How does a binder reach a hydrophobic patch that is ringed with acids? That is the problem posed by our target, a permuted papain-like amidase of the YaeF/YiiX C92 family from Bacteroidota, whose site mixes methionine and aromatic rings with aspartate and glutamate. Every structure and every gain or loss in binding here is predicted, and none is measured.

Here is the target: MSQRLLGGVFSAALFLISCNSTTTCPGTIPSQEKVLKPGDIVFQDLDCGPMCDAIEAVTEGVHGKDYSHCAMIIQEGDSLKVIEAIGEGVVVTSWRDFVGRSSKIQAARLKTMDDAGLQRAIRYAISLKGKPYDDAFLLNNDRYYCSELLYEAFKVANYGKEVFTLEPMTFKDPKTGSFYPVWVDYYSQLKCPIPEGKPGINPGVISRSVKLRLLKFSQNP

Here is the starting nanobody: QVQLVETGGGLVQTGGSLRLSCKASGRTLSDFSMGWFRQAPGKERDFVAKIGRGGGSTTYADSVKGRFTISRDNASNMVYLLMNNLKPEDTAVYYCAASLLLFSRLTTPEEYAYWGQGTQVTVSS

Predicted complex (target, then binder):
């Protein structure tokens, strides 16, 4: 009986996307557990203030605000979790704690990697649990930042061939040709040189990869 | 290059409230994640709370969760710690601290580059 009243659910799915100013369009977007699978990539904004803007200014394409963090979905028993490099390093975080951090989440799935490949990526990422967070944003130092973890895991899963592409980092303001003062201070605090020109990758670049299909789901399961 | 000055400490009865303030000068506070630490006599500096640059990302030590609230006003270059339901074990020197690190948890003193002089909070029985 109520299902015929919800028969407009197919139209409401489009209205939910267009009605995002309202949080009241029930039943037209599937829950997170019904959509997310192990090996999916999730993006979120963490509070990084003006430094996110400085990063975006030197690496961003044309599309709106980028994400500052990314992680990979895993399954442990009946529970969805993520593996991520954040704070304490490479850790497994419950889905509840992960979504509790941020005002929005976007998920994506590799278009062409099979389940065996996804499991190789997951096993590799899990093998890195306990490695420290990489505040310097350098590769090959046995420390991991969020997008580096995913880059390496999918590269290993693809038998050493890149899935996502590295680019030279720049910490310079294109208007002045000088380093942004915030980055000078950042690397001064770390007591290491600014890694200008070194290869890197960020969550925004991953999120815009043509190899990913964006997923749609309710953010409040 | 940033100077931090804490105010608002003092003597208060058990169950009372205080609001600590931290004024930043020399640089805009919007560049930093901010934290509060405390040090009781004979003890190490312990984490109390931290707040991210935009004000939405907060973390609290378990011992203060639900009683203390960290907030920031970047326009006035201020960080606050509202302390409610104070207990004798909250007695300590409270320090404001600043970090440029982006994604570290910021729950240890080594993650912070800039520190205030501290303000004494004493909670009497």
């Amino acid at each position: 009986m109520s299902q015929r009243l919800l028969g407009g659910v197919f139209s409401a799915a489009l209205f939910l996307i267009s009605c995002n100013s309202t949080t009241t369009c029930p039943g037209t977007i599937p829950s997170q557990e019904k959509v997310l699978k192990p090996g999916d990539i999730v993006f979120q904004d963490l509070d990084c203030g003006p430094m996110c803007d400085a990063i975006e200014a030197v690496t961003e394409g044309v599309h709106g605000k980028d994400y500052s963090h990314c992680a990979m979905i895993i399954q442990e028993g009946d529970s969805l979790k993520v593996i991520e490099a954040i704070g304490e390093g490479v850790v497994v975080t419950s889905w509840r704690d992960f979504v509790g951090r941020s005002s929005k989440i976007q998920a994506a799935r590799l278009k062409t990697m099979d389940d065996a490949g996804l499991q190789r990526a997951i096993r590799y990422a899990i093998s890195l649990k306990g490695k420290p967070y990489d505040d310097a944003f350098l590769l090959n130092n046995d420390r991991y930042y969020c997008s580096e973890l995913l880059y390496e895991a999918f590269k290993v899963a693809n038998y050493g061939k890149e899935v996502f592409t590295l680019e030279p980092m720049t910490f310079k303001d294109p208007k002045t040709g000088s380093f942004y003062p915030v980055w000078v201070d950042y690397y001064s605090q770390l007591k290491c040189p600014i890694p200008e020109g070194k290869p890197g990758i960020n969550p925004g670049v991953i999120s815009r990869s043509v190899k990913l299909r964006l997923l749609k789901f309710s953010q409040n399961p | 290059q940033v100077q931090l000055v804490e105010t608002g400490g003092g003597l208060v009865q058990t169950g009372g409230s205080l609001r600590l303030s931290c004024k930043a000068s020399g640089r805009t506070l919007s560049d930093f994640s901010m934290g509060w630490f405390r040090q009781a006599p004979g003890k190490e500096r312990d984490f109390v709370a931290k707040i991210g640059r935009g004000g939405g990302s907060t973390t609290y030590a378990d011992s203060v969760k639900g009683r203390f609230t960290i907030s920031r006003d970047n326009a006035s270059n201020m960080v606050y710690l509202l302390m409610n339901n104070l207990k004798p074990e909250d007695t300590a020197v409270y320090y404001c601290a600043a970090s440029l690190l982006l994604f570290s948890r910021l729950t240890t003193p080594e993650e912070y580059a800039y520190w205030g002089q501290g303000t004494q909070v004493t909670v009497s029985s």

Numbering is sequential along each chain, with no antibody scheme. CDR3 supplies most of the starting contacts, notably through the hydrophobic run from L100 to F103. We compare each mutant with the incumbent, the best design so far.

## Position 54

G54->L, in CDR2, is expected to reduce affinity. The glycine only brushes the target's D47, and with leucine no reliable pose emerges, so contacts cannot tell us why.

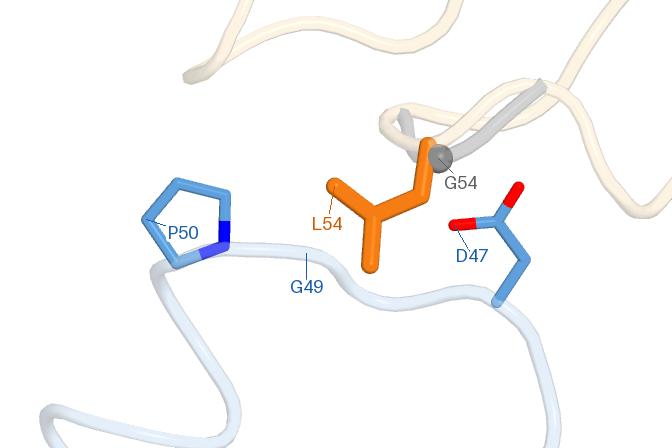
G54->L laid onto the earlier pose near target D47, G49 and P50, with the old side chain gray, the new one orange and target residues blue. The close-ups each come from a single predicted structure, whose polar contacts are dashed; some don't hold up in repeat predictions, and the text doesn't count them.

## Positions 54 and 109

G54->L + P109->A also lowers predicted affinity. P109, in CDR3, has no steady contact with the target, and replacing it leaves the leucine variant's placement uncertain.

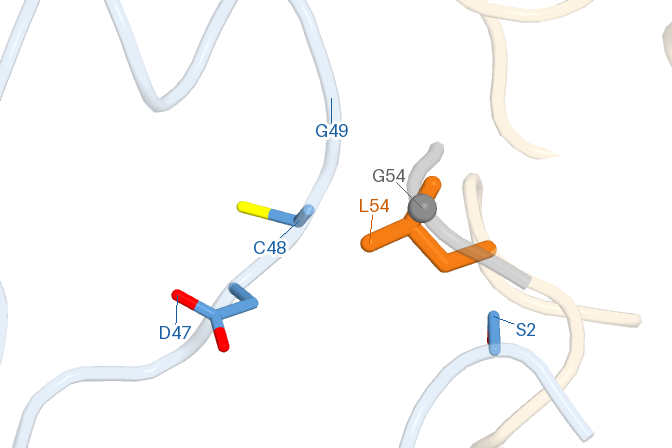
G54->L near target D47, C48 and G49.

## Positions 54, 102 and 103

G54->L + L102->F + F103->S is expected to enhance affinity and becomes the incumbent. L54 rests against the target's C48. F102 keeps leucine's contacts with target M51, F137 and Y186 and adds Y133, previously touched by F103. The backbones of F102 and S103 both hydrogen-bond to target D135.

The pose shifts: binder S104 gives up target D135 and takes over the backbone bond to G87, while binder R105 leaves target E88. A ring at 102 plausibly suits these aromatic neighbors, but we cannot credit any one change.

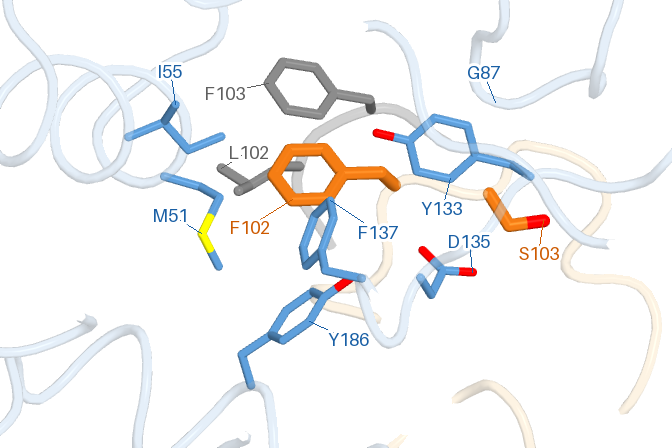
L102->F + F103->S among target M51, G87, Y133, D135, F137 and Y186.

## Position 103

With S103->D, we expect reduced affinity. Aspartate keeps the backbone bond and gains a salt bridge to target R143, but puts negative charge beside target D135. Repulsion may outweigh the bridge, and binder L101 also loses contact with target Y186.

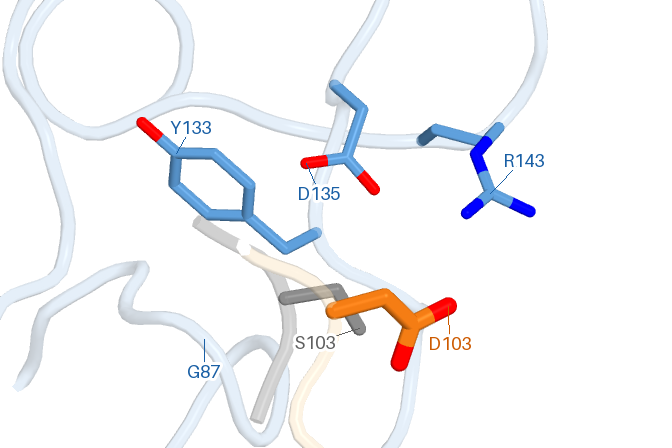
S103->D with target G87, Y133, D135 and R143.

## Positions 100 and 105

L100->I + R105->T is expected to reduce affinity. Isoleucine keeps target Y186 and reaches M51, but loses the packing on D185 and the backbone bond to Q189. Binder L101 also leaves target D135. Either residue at 105 merely grazes target G87, so suspicion falls on 100, without proof.

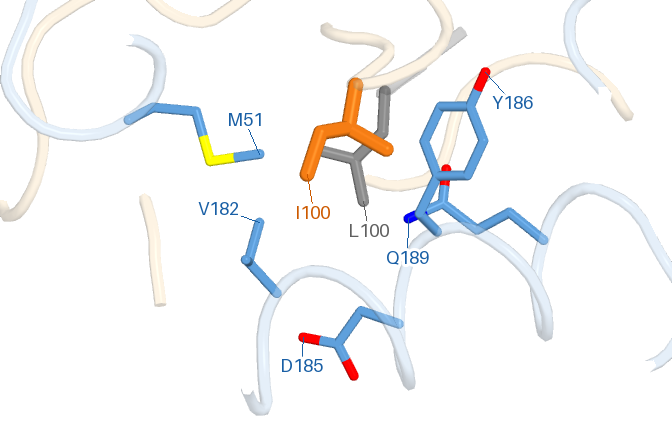
L100->I with target M51, D185, Y186 and Q189.

## Position 102

F102->D brings a large predicted reduction in affinity, with no dependable pose. The ring lies among target M51, Y133, F137 and Y186, where a carboxylate would presumably shed water for little return.

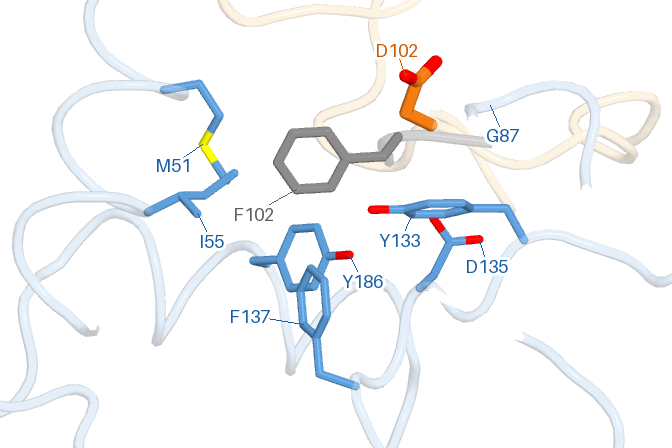
F102->D with target M51, Y133, D135, F137 and Y186.

## Positions 99, 100 and 102

S99->D + L100->E + F102->E is expected to reduce affinity sharply, and the mutant cannot be placed reliably. The original residues provide hydrophobic packing and hydrogen bonds to target Q189. Acids probably fit poorly so near target D135 and D185.

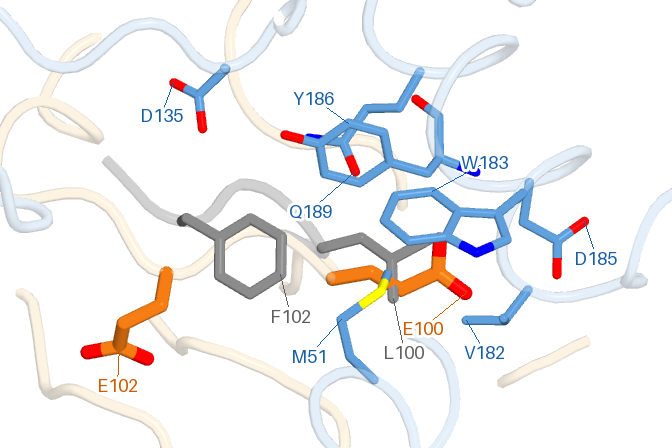
L100->E + F102->E laid onto the earlier pose, near target M51, D135, D185, Y186 and Q189.

## Position 103 again

For S103->R, the prediction is reduced affinity. Serine's backbone bonds to target D135, and a positive charge might seem welcome there, yet no convincing pose results. Since aspartate also loses, a small neutral residue may fit best.

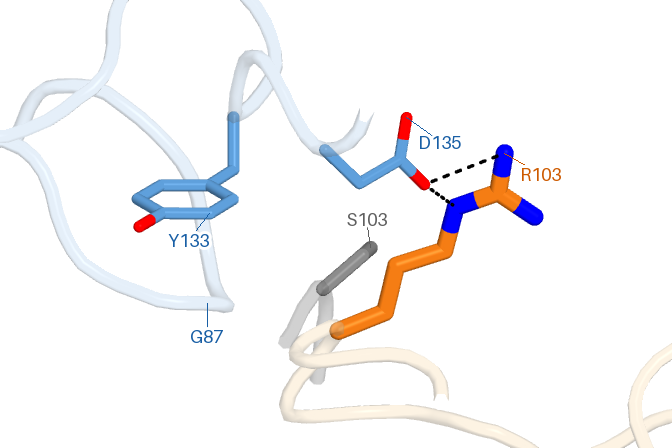
S103->R near target G87, Y133 and D135.

## Position 31

D31->Y, in CDR1, is expected to enhance affinity, and we carry it forward. Aspartate only skims target P50 and M51, whereas tyrosine packs against both and V182. Binder R53 gains contact with target M51 too. The ring likely covers nonpolar surface that the short acid cannot use.

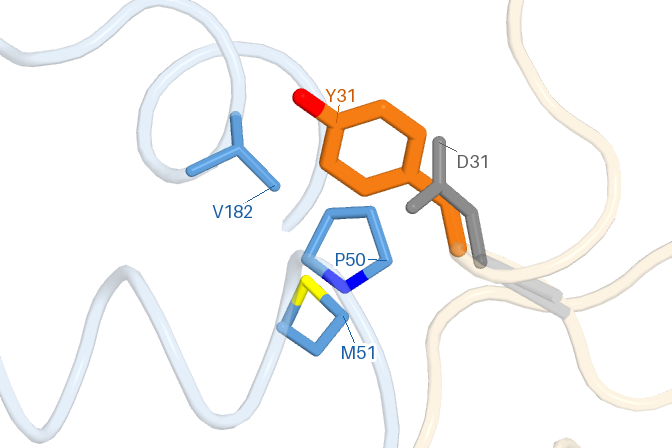
D31->Y with target P50, M51 and V182.

## Position 114

Y114->K, in CDR3, greatly reduces predicted affinity. Tyrosine hardly touches target D185, lysine finds no steady partner, and the binder docks differently. So slight a contact explains little; perhaps tyrosine supports the loop's shape.

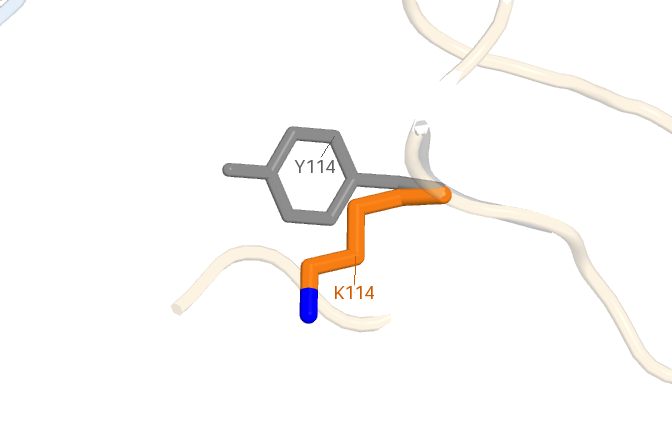
Y114->K, with the old binder laid onto the new pose and no target residue close enough to draw.

## Position 30

We expect S30->G to enhance affinity, so it joins the incumbent. This CDR1 position still only grazes target C48 and P50, and now M51. Elsewhere, the side chain of binder S103 gains a hydrogen bond to target D135, suggesting an indirect benefit.

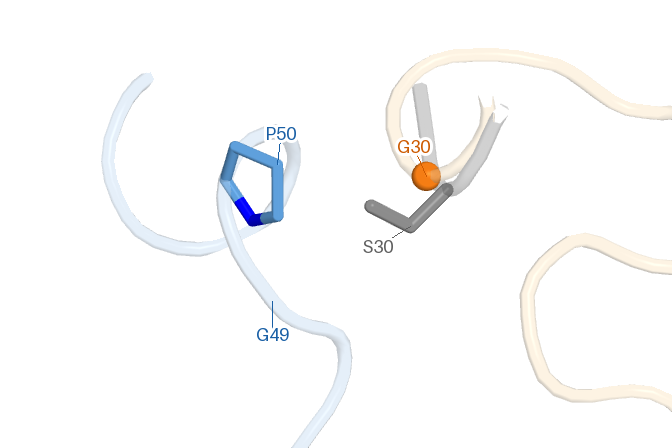
S30->G near target G49 and P50.

## Positions 30 and 104

G30->R + S104->A is expected to reduce affinity. Arginine packs against target P50, which glycine only brushes. Alanine retains its packing and the backbone bond to target G87, but loses serine's side-chain bonds to the backbone of G87 and E88. The missing hydroxyl is a plausible cause, though losing glycine may matter too.

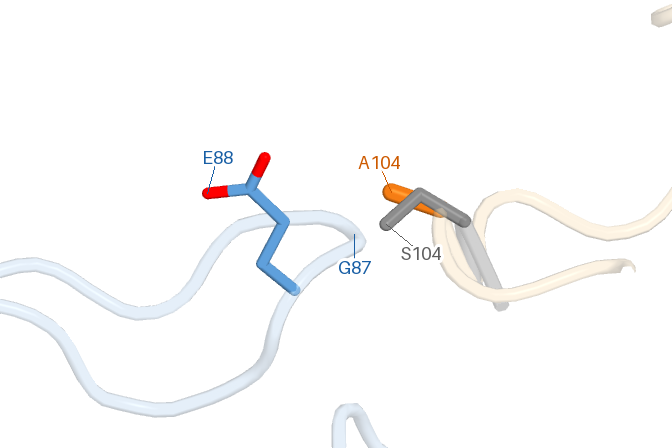
S104->A beside target G87 and E88.

## Position 99

Predicted affinity falls steeply with S99->E. Serine's hydrogen bond to target Q189 disappears, and glutamate meets target C48 in a different pose. The original arrangement apparently cannot accommodate the longer, charged side chain.

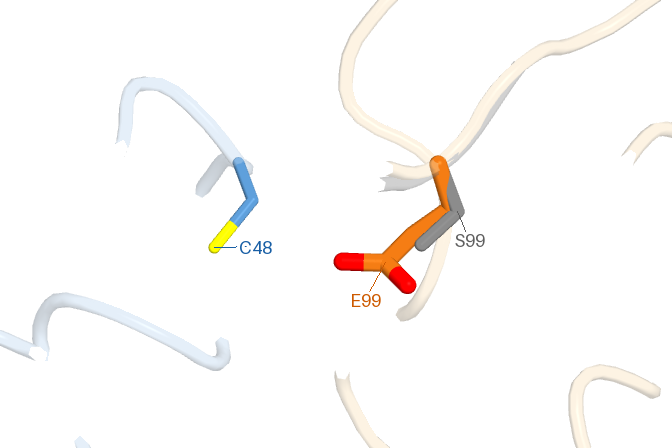
S99->E near target C48, with the old binder laid onto the new pose.

## Position 111

E111->L, in CDR3, is expected to reduce affinity greatly. The backbone bond to target Q189 gives way to packing against target M51 as the binder reorients. Leucine has the same backbone, so the glutamate side chain may help hold the loop in place.

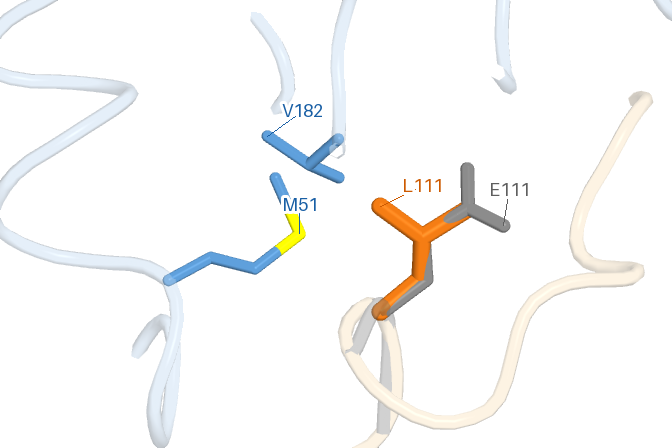
E111->L near target M51 and V182, with the old binder laid onto the new pose.

## Positions 101 and 113

From L101->S + A113->N we expect much lower affinity, and no trustworthy pose appears. L101 lies against target D135, Y186, Q189 and L190, and A113 against Q189. Polar replacements probably undo this packing, though their effects cannot be separated.

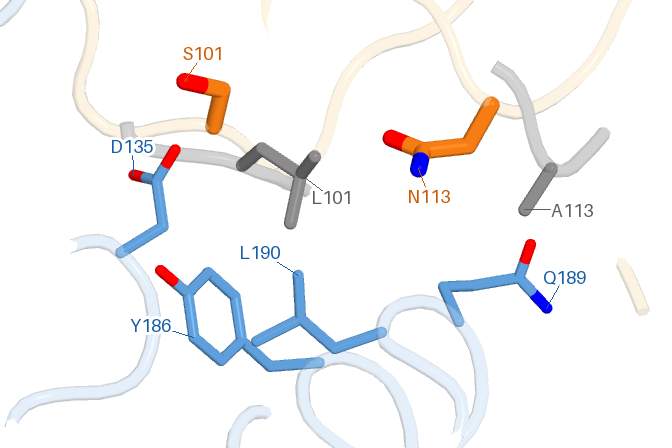
L101->S + A113->N with target D135, Y186, Q189 and L190.

## Positions 103 and 114

S103->G + Y114->S reduces predicted affinity. Glycine keeps the backbone bond to target D135 but lacks serine's side-chain bond, while S114 loses tyrosine's light touch on target D185 and Q189. Either change could loosen CDR3.

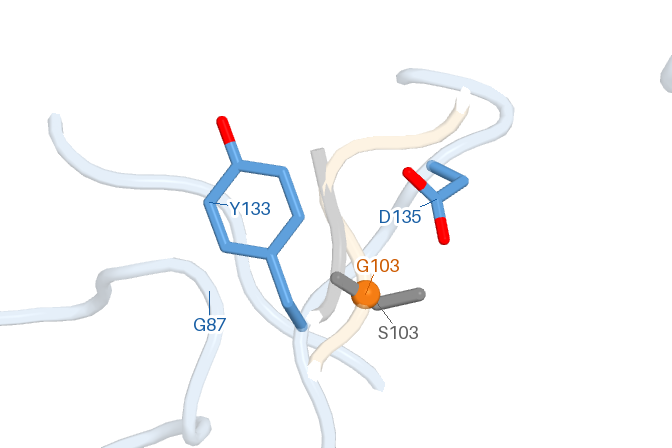
S103->G with target G87, Y133 and D135.

## Positions 28 and 32

T28->S + F32->Y, in CDR1, is expected to enhance affinity, and both changes stay. Position 28 still skims target P50, and 32 has no steady contact before or after. Binder R27 gains packing on target V182, but the changed residues' own contacts do not explain the gain.

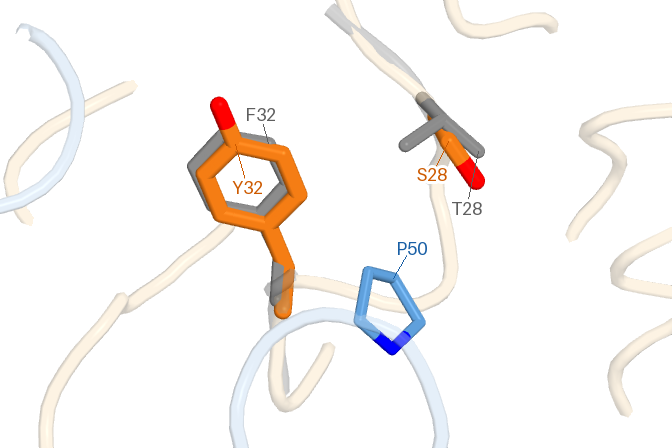
T28->S + F32->Y with target P50.

## What this target wants

The best design combines T28->S + S30->G + D31->Y + F32->Y + G54->L + L102->F + F103->S. Its interface is confidently modelled, and its expected affinity is far above that of the start.

Here is its sequence: QVQLVETGGGLVQTGGSLRLSCKASGRSLGYYSMGWFRQAPGKERDFVAKIGRLGGSTTYADSVKGRFTISRDNASNMVYLLMNNLKPEDTAVYYCAASLLFSSRLTTPEEYAYWGQGTQVTVSS

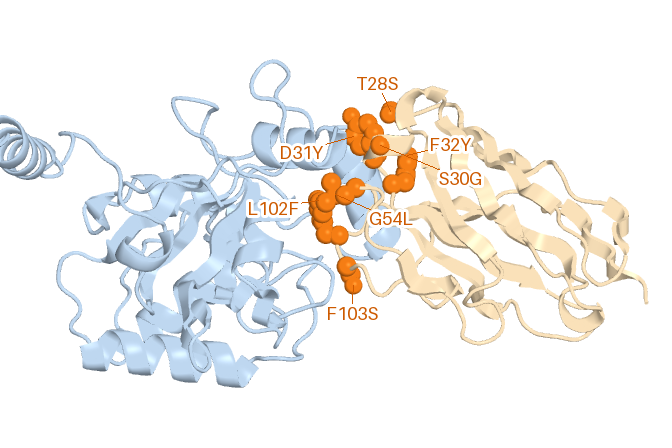
The final complex, with the target pale blue, the binder pale orange and side chains that differ from the start as orange spheres.

The predictions favor a hydrophobic center in CDR3: leucines at 100 and 101 against the target helix bearing Y186, and phenylalanine at 102 among target M51, I55, Y133, F137, W183 and Y186. Around it they favor small polar residues, with binder S99 bonding to target Q189, S103 to target D135 through its backbone, and S104 to target G87 and E88.

In CDR1, they favor an aromatic ring at 31 over target P50, M51 and V182, with glycine at 30, while binder R27 keeps its salt bridge to target D185. Leucine at 54 appears in a gain only alongside the changes at 102 and 103.

They disfavor acids at 99 and 102, either charge at 103, and trading the central packing for polar groups. They also favor keeping the binder's E111 and Y114, whose side chains seem to matter more than their modest contacts suggest.